# Side-chain swaps in a minibinder against a DUF433 protein

The target was a DUF433 domain-containing protein from Rubidibacter lacunae KORDI 51-2, possibly just one domain of it.

Target sequence: MVTAKAKGFESRAYPDYANWRAGLTEDPSIMGGEPVFPNSRLTAYHIGSMLDRSPDAATEAEILEDYPFLSEQDLRFAQVYARSNPRA

The binder was an 89-residue miniprotein.

Starting sequence: MSEKDRIFERVFRLAEEKLRGSGKLRRIRAAMGENWDYLWSDDPELAEEVYKEAVEDVFRKHKDPTPADFMEGSMLAERKIREKRRRRQ

The two are predicted to dock like this:
């Protein structure tokens, strides 16, 4: 049912990281298959790594200004993603 | 400095000149650099040409573009590069 749950209201809508992570898009034709937020080229790694950059971390407010379709939960979980999937 | 880095600097300089000292410049550079890693290819002249075109398109569509606008513009550039590589077979 498309609207009843609004996808975010199923019994475990973003109940933990795993459900959030499964909602990202992985398409080889977009950013080489990196997980991106739906309908975008914005990788979870980019967002999460900006929050952790040293010495010039972006603030949550700056990120939400630049990408207003994101939620605070998106930022927190993107941080988890980037920490769990470092680029090396 | 690598060829990849030199070309990125040329593309970024095009955007920097049009931004006129915007307070978003650092974040736009970060967005463009992220996308460049996935636009860079074994056809560097095509990659440079297509990404410069994408930058110009962003400025045609937006008077005060944001990092998100450059992420969207890079999607069009990636599609063009992918299409041209596929035609070579």
């Amino acid at each position: 049912m498309v609207t009843a749950k609004a996808k975010g209201f199923e019994s475990r809508a973003y109940p933990d990281y795993a459900n959030w992570r499964a909602g990202l898009t992985e398409d080889p034709s977009i950013m080489g298959g990196e997980p991106v937020f739906p309908n975008s080229r914005l990788t979870a790694y980019h967002i999460g790594s900006m929050l952790d950059r040293s010495p010039d971390a972006a603030t949550e407010a700056e990120i939400l200004e630049d990408y207003p379709f994101l939620s605070e939960q998106d930022l927190r979980f993107a941080q988890v993603y980037a920490r769990s999937n470092p680029r090396a | 400095m690598s060829e990849k880095d030199r070309i990125f600097e040329r593309v970024f300089r095009l955007a920097e000149e049009k931004l006129r000292g915007s307070g978003k410049l650092r974040r736009i550079r970060a967005a463009m650099g992220e996308n460049w890693d996935y636009l860079w290819s074994d056809d560097p002249e095509l990659a440079e040409e297509v990404y410069k075109e994408a930058v110009e398109d962003v400025f045609r569509k937006h008077k005060d573009p944001t990092p998100a606008d450059f992420m969207e513009g890079s999607m069009l550039a990636e599609r063009k590069i992918r299409e041209k590589r596929r035609r070579r077979q």

The site combined target loops, including M31 to E34 and N39 to T43, with helical residues such as H46, E62 and D66. The binder faced it with helices 2 and 4. All structures and binding changes here were computed, and none was checked by measurement.

Each trial made one swap in the template, meaning the best design up to that point.

## Trial 1: Y38E

Binder Y38, on helix 2, lay against target M31, G32 and E34 and hydrogen-bonded to target R87. With glutamate there, the design scored below the template and had no reliable docking arrangement. Losing the ring and putting a negative charge near target E34 could both have contributed.

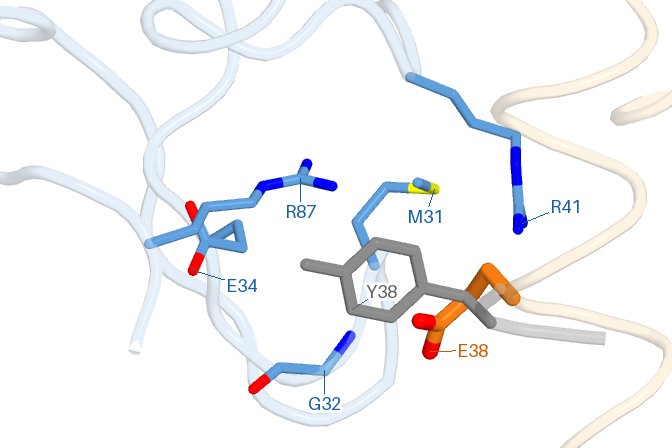
Y38E beside target M31, G32, E34 and R87, with the old side chain gray, the new one orange and target residues blue. Throughout, dashed lines are the polar contacts of just the one model drawn; some don't hold up in repeat predictions, and the text doesn't count them.

## Trial 2: A31S

Binder A31, on helix 2, only grazed target H46 and Y67. Serine was predicted to be harmless but no help, so the template stayed. It brushed the same two residues, and its hydroxyl apparently found nothing useful to do.

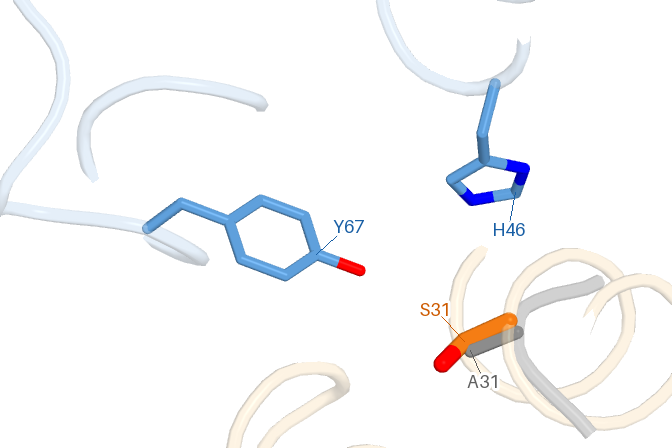
A31S with target H46 and Y67.

## Trial 3: R29K

Binder R29 sat on helix 2 with no lasting target contact. The lysine version scored above the template and replaced it. K29 made no steady contact either, but binder E34 gained a hydrogen bond to target H46, binder M71 met target Y67, and binder R26 came near the like-charged target R53. Any benefit was presumably indirect.

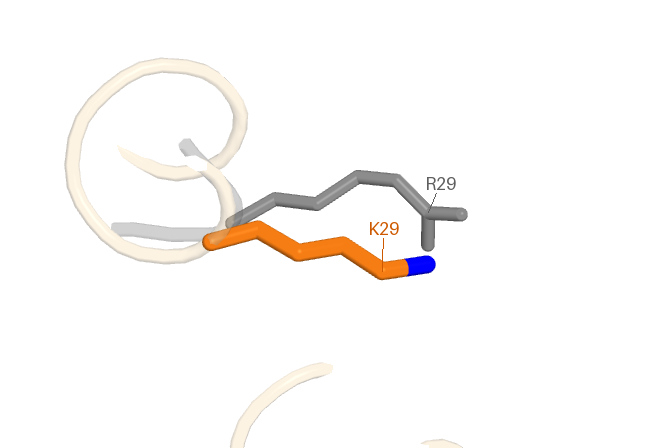
R29K, with no target residue close enough to draw.

## Trial 4: N35A

On helix 2, binder N35 touched target M31 and hydrogen-bonded to target R41. The swap was predicted to be harmful. Alanine hardly reached M31 and could not make the hydrogen bond, which probably explains the drop. The bond from binder E34 to target H46 also disappeared.

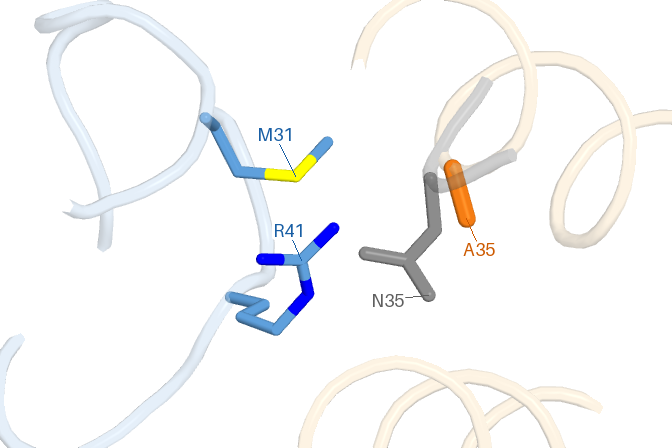
N35A with target M31 and R41.

## Trial 5: V55I

Binder V55, on helix 3, had no regular contact with the target. Isoleucine scored below the template. It did not engage the target either, yet the links from binder E34 to target H46 and binder M71 to target S40 were lost. The extra methylene may have nudged the binder's helices, though the contacts do not establish that.

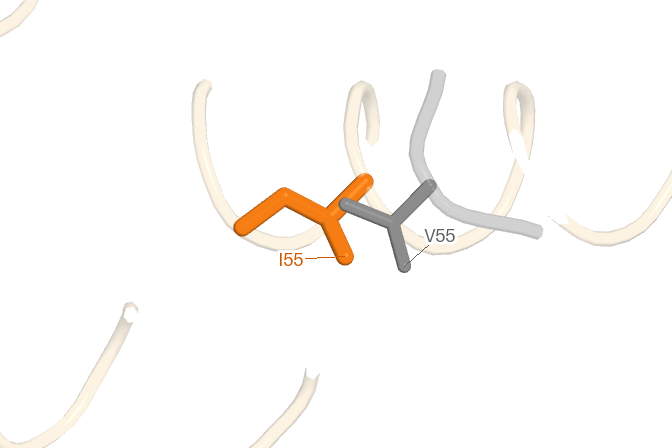
V55I, with no target residue within drawing range.

## Trial 6: R26Y

Binder R26, on helix 2, rested against target D56, close to the positive charge of target R53. Tyrosine here was predicted to be harmful. It held no steady contact, and binder M71 and M75 each lost a partner. A flexible, positive side chain beside acidic D56 was apparently worth any repulsion from R53.

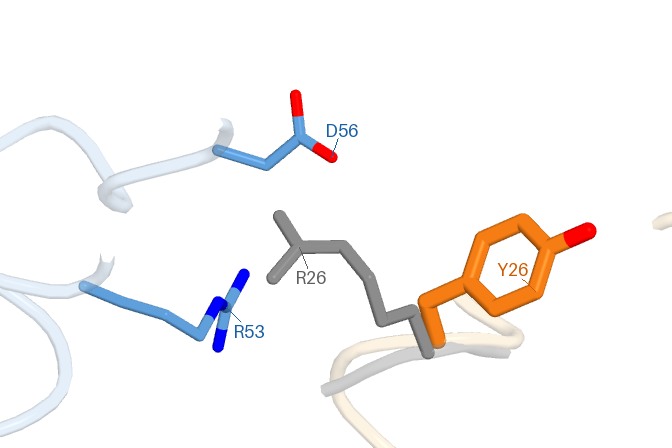
R26Y with target R53 and D56.

## Trial 7: A31Y

The small binder A31 was still only skimming target H46 and Y67. With tyrosine, the design scored far above the template and took its place.

Y31 nestled against target L42 and H46 and hydrogen-bonded to the backbone of target R41. The ring likely filled space that alanine and serine left empty, while holding a hydroxyl out to the backbone. Binder A30 also gained contact with target M50. Binder M71 let go of target Y67, and binder E78 traded its salt bridge to target R41 for simple packing.

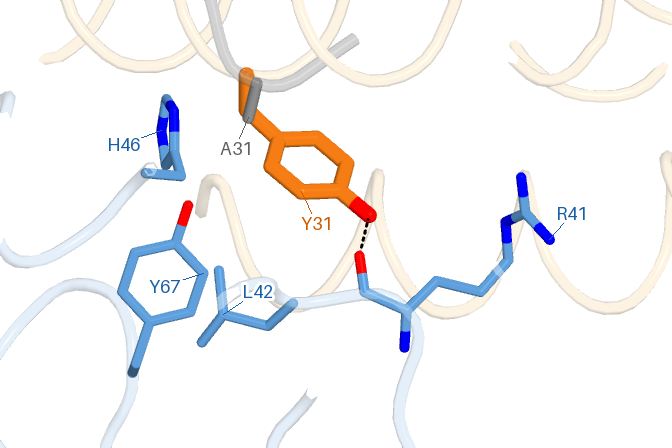
A31Y among target R41, L42, H46 and Y67.

## Trial 8: E78N

Binder E78, on helix 4, leaned on target R41. Asparagine was predicted to be very harmful, and the complex could not be modelled with confidence. Even without a salt bridge in this template, glutamate's reach and negative charge probably suited the arginine better than a shorter, neutral amide.

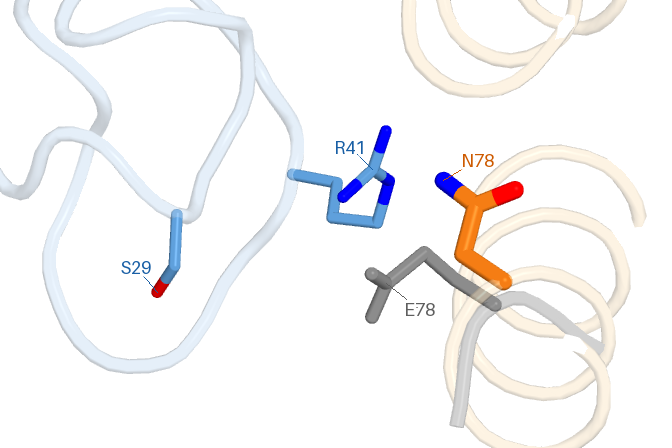
E78N overlaid on the template's pose, with target S29 and R41.

## Trial 9: Y38I

In this template, binder Y38 covered target M31 and G32. The isoleucine variant scored far below it.

I38 touched target M31 and E34 but not G32, and the backbone hydrogen bond between binder A68 and target D66 was lost. New polar links from binder S74 and E78 to target R41 did not compensate. Since glutamate also fared badly here, the flat ring seemed to matter, perhaps because it could lie close against a glycine.

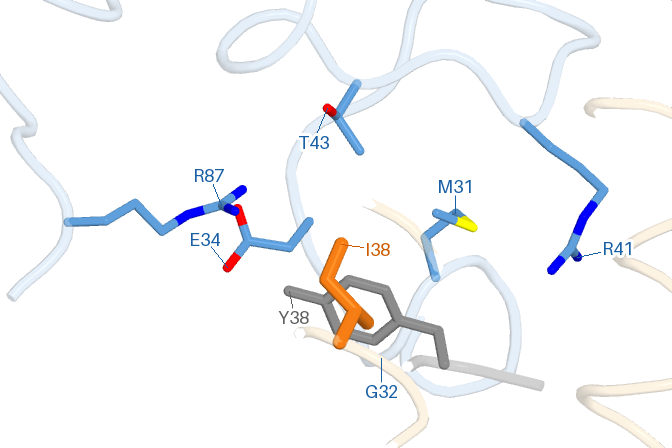
Y38I with target M31, G32, E34 and R87.

## Trial 10: P67K

Binder P67, at the start of helix 4, sat against target D66 and Y67. Lysine brought a large predicted loss and left no trustworthy binding pose. A positive charge near D66 might look attractive, but proline probably offered a compact fit and a rigid helix start that lysine could not.

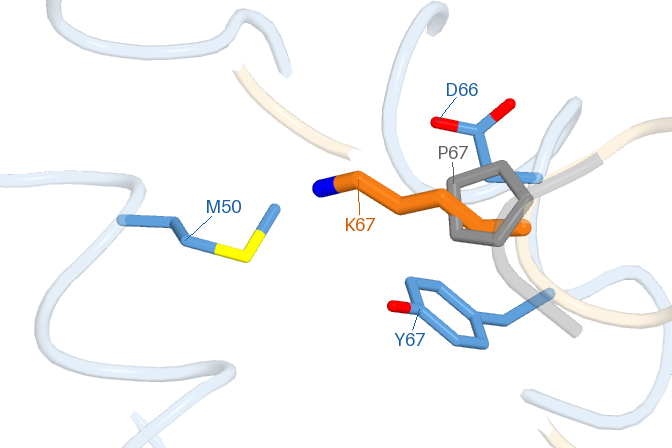
P67K with target M50, D66 and Y67.

## Trial 11: K52E

Binder K52, on helix 3, lacked any steady target contact. Reversing its charge was predicted to be helpful, and this design became the template.

E52 stayed off the target too. Elsewhere, binder Y38 met target E34 and binder T66 met target D66, while binder E78 stopped packing against target R41. A shift in the binder's charge balance may have helped, but the contacts give no clear explanation.

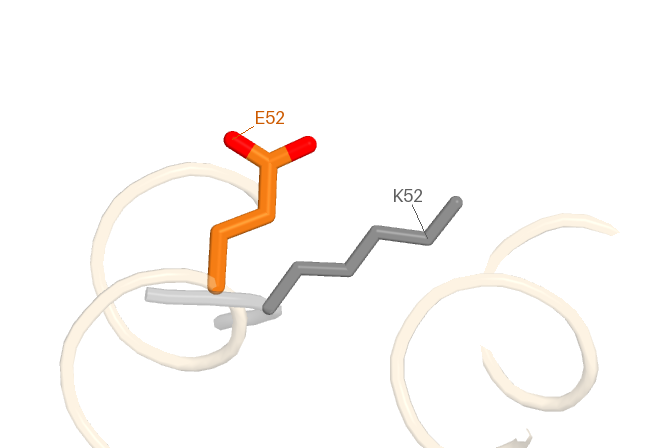
K52E, with no target residue near enough to show.

## Trial 12: Y31A

Binder Y31 contacted target R41, L42 and H46 and kept its hydrogen bond to the R41 backbone. Going back to alanine scored far below the template. A31 again made only glancing contact with target H46 and Y67, and binder R26, R27 and Y38 each lost an interaction. This mirrored trial 7 and suggested that the tyrosine also steadied its neighbors.

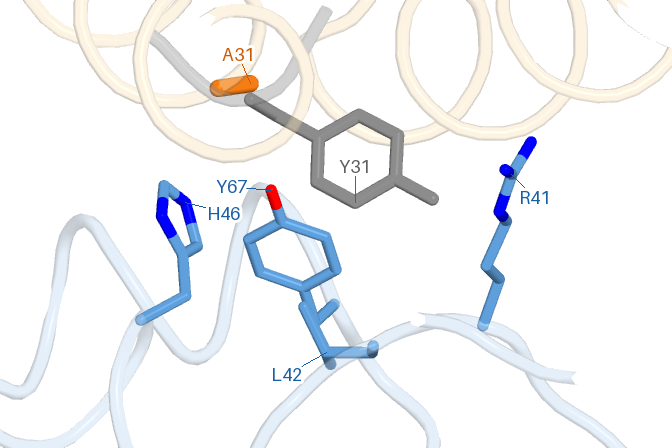
Y31A with target R41, L42, H46 and Y67.

## Trial 13: M75Y

On helix 4, binder M75 lay across target S40 and R41. The swap was predicted to be strongly harmful. Tyrosine kept R41 but lost S40, and binder T66 parted from target D66. A stiff, bulky ring probably could not follow this loop as methionine did.

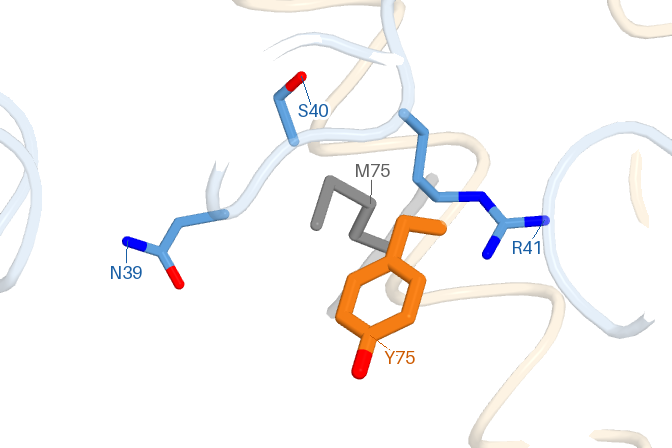
M75Y beside target N39, S40 and R41.

## Trial 14: M71I

Binder M71, on helix 4, reached target S40, R41, L42 and F69. Isoleucine scored far below the template, with no dependable placement on the target. Both residues are hydrophobic, so shape was the likely issue: isoleucine branches near the backbone and lacks methionine's reach.

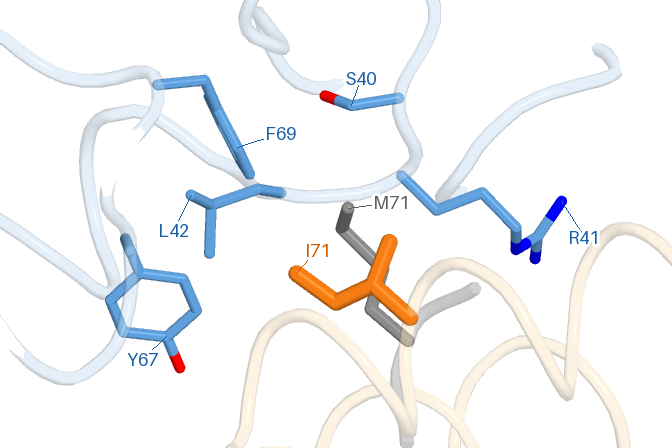
M71I among target S40, R41, L42, Y67 and F69.

## Trial 15: R27K

Binder R27, on helix 2, touched target M50 and formed salt bridges with target E62 and D66. Lysine was predicted to be harmful despite keeping the charge. It held only D66, while binder R26 lost target D56 and binder A30 lost target M50. Arginine's broad guanidinium group was probably needed to span both acids.

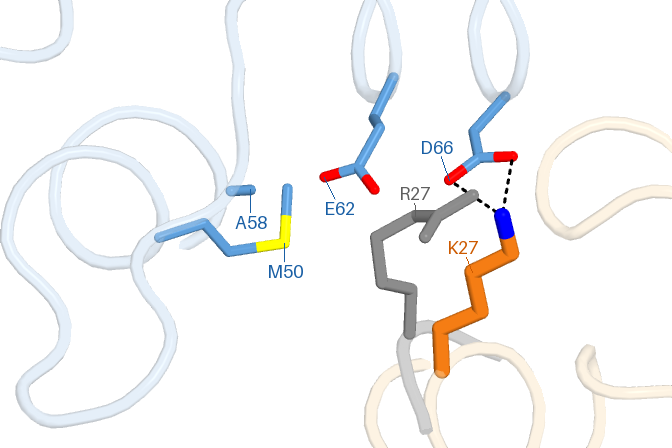
R27K with target M50, E62 and D66.

## Trial 16: M75H

Binder M75, in contact with target S40 and R41, was next changed to histidine. The result scored below the template, though less steeply than with tyrosine.

H75 likewise retained only R41. Binder E34 gained packing against target T43, but binder T66 and A68 lost their links to target D66. Both rings thus appeared to fit less well than a flexible chain.

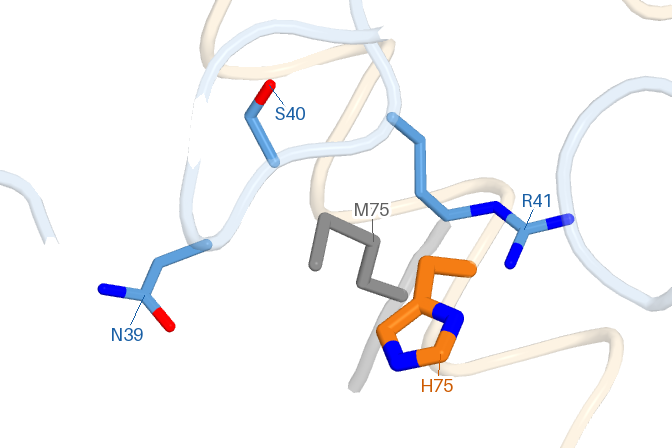
M75H beside target N39, S40 and R41.

## Trial 17: Y31N

Binder Y31 was wedged against target R41, L42 and H46, with a hydrogen bond to the R41 backbone. Asparagine was predicted to be very harmful. It hydrogen-bonded to target Y67 instead and gave up tyrosine's contacts, while binder A30 lost target M50. A polar group apparently could not substitute for the ring's size and reach.

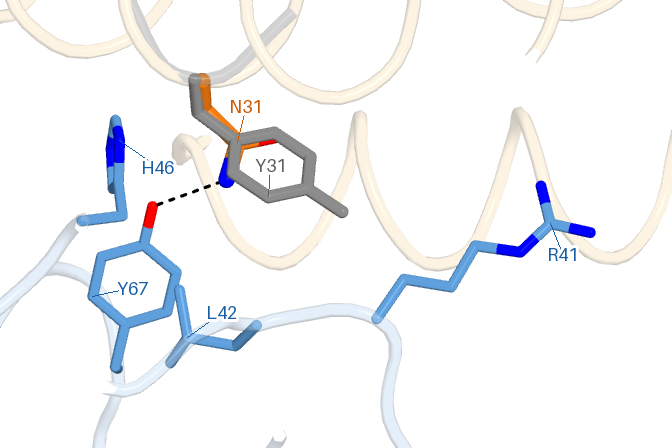
Y31N with target R41, L42, H46 and Y67.

## The final design and what the target wants

The best design came from trial 11 and carried R29K, A31Y and K52E. It scored far above the start, with a confidently predicted interface.

Final sequence: MSEKDRIFERVFRLAEEKLRGSGKLRRIKAYMGENWDYLWSDDPELAEEVYEEAVEDVFRKHKDPTPADFMEGSMLAERKIREKRRRRQ

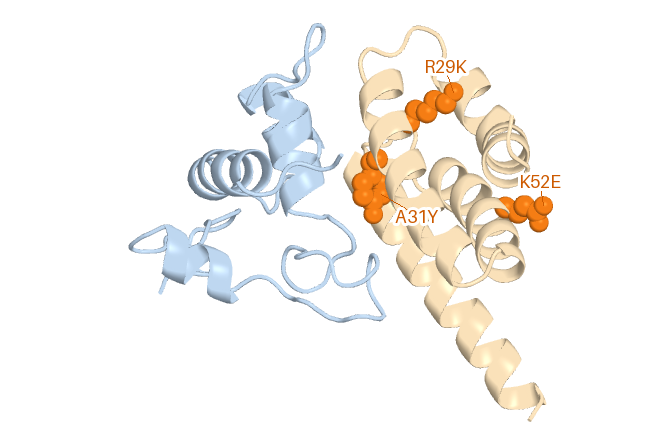
The whole final complex, with the target pale blue, the binder pale orange and the side chains that differ from the start as orange spheres.

On binder helix 2, the predictions favored tyrosine at 31, to fill the space by target L42 and H46 and reach the R41 backbone, and at 38, to cover target M31 and G32. They preferred arginine at 27 for target E62 and D66 and at 26 beside target D56, with asparagine at 35 bonding to target R41. Binder E34 also contacted target T43, H46 and R87, but was never varied.

On helix 4, they favored proline at 67 against target D66 and Y67, flexible methionines at 71 and 75 along the target loop around R41, and glutamate at 78, which formed a salt bridge with R41 in the final model. Away from the interface, K29 and E52 were preferred for unclear reasons, as was valine over isoleucine at 55.

The predictions argued against small side chains at binder 31 or 35, removing the ring at 38, rings at 26 or 75, and a short, neutral residue at 78. Even conservative-looking swaps such as R27K and M71I were disfavored, so matching charge or hydrophobicity appeared insufficient without the right shape and reach.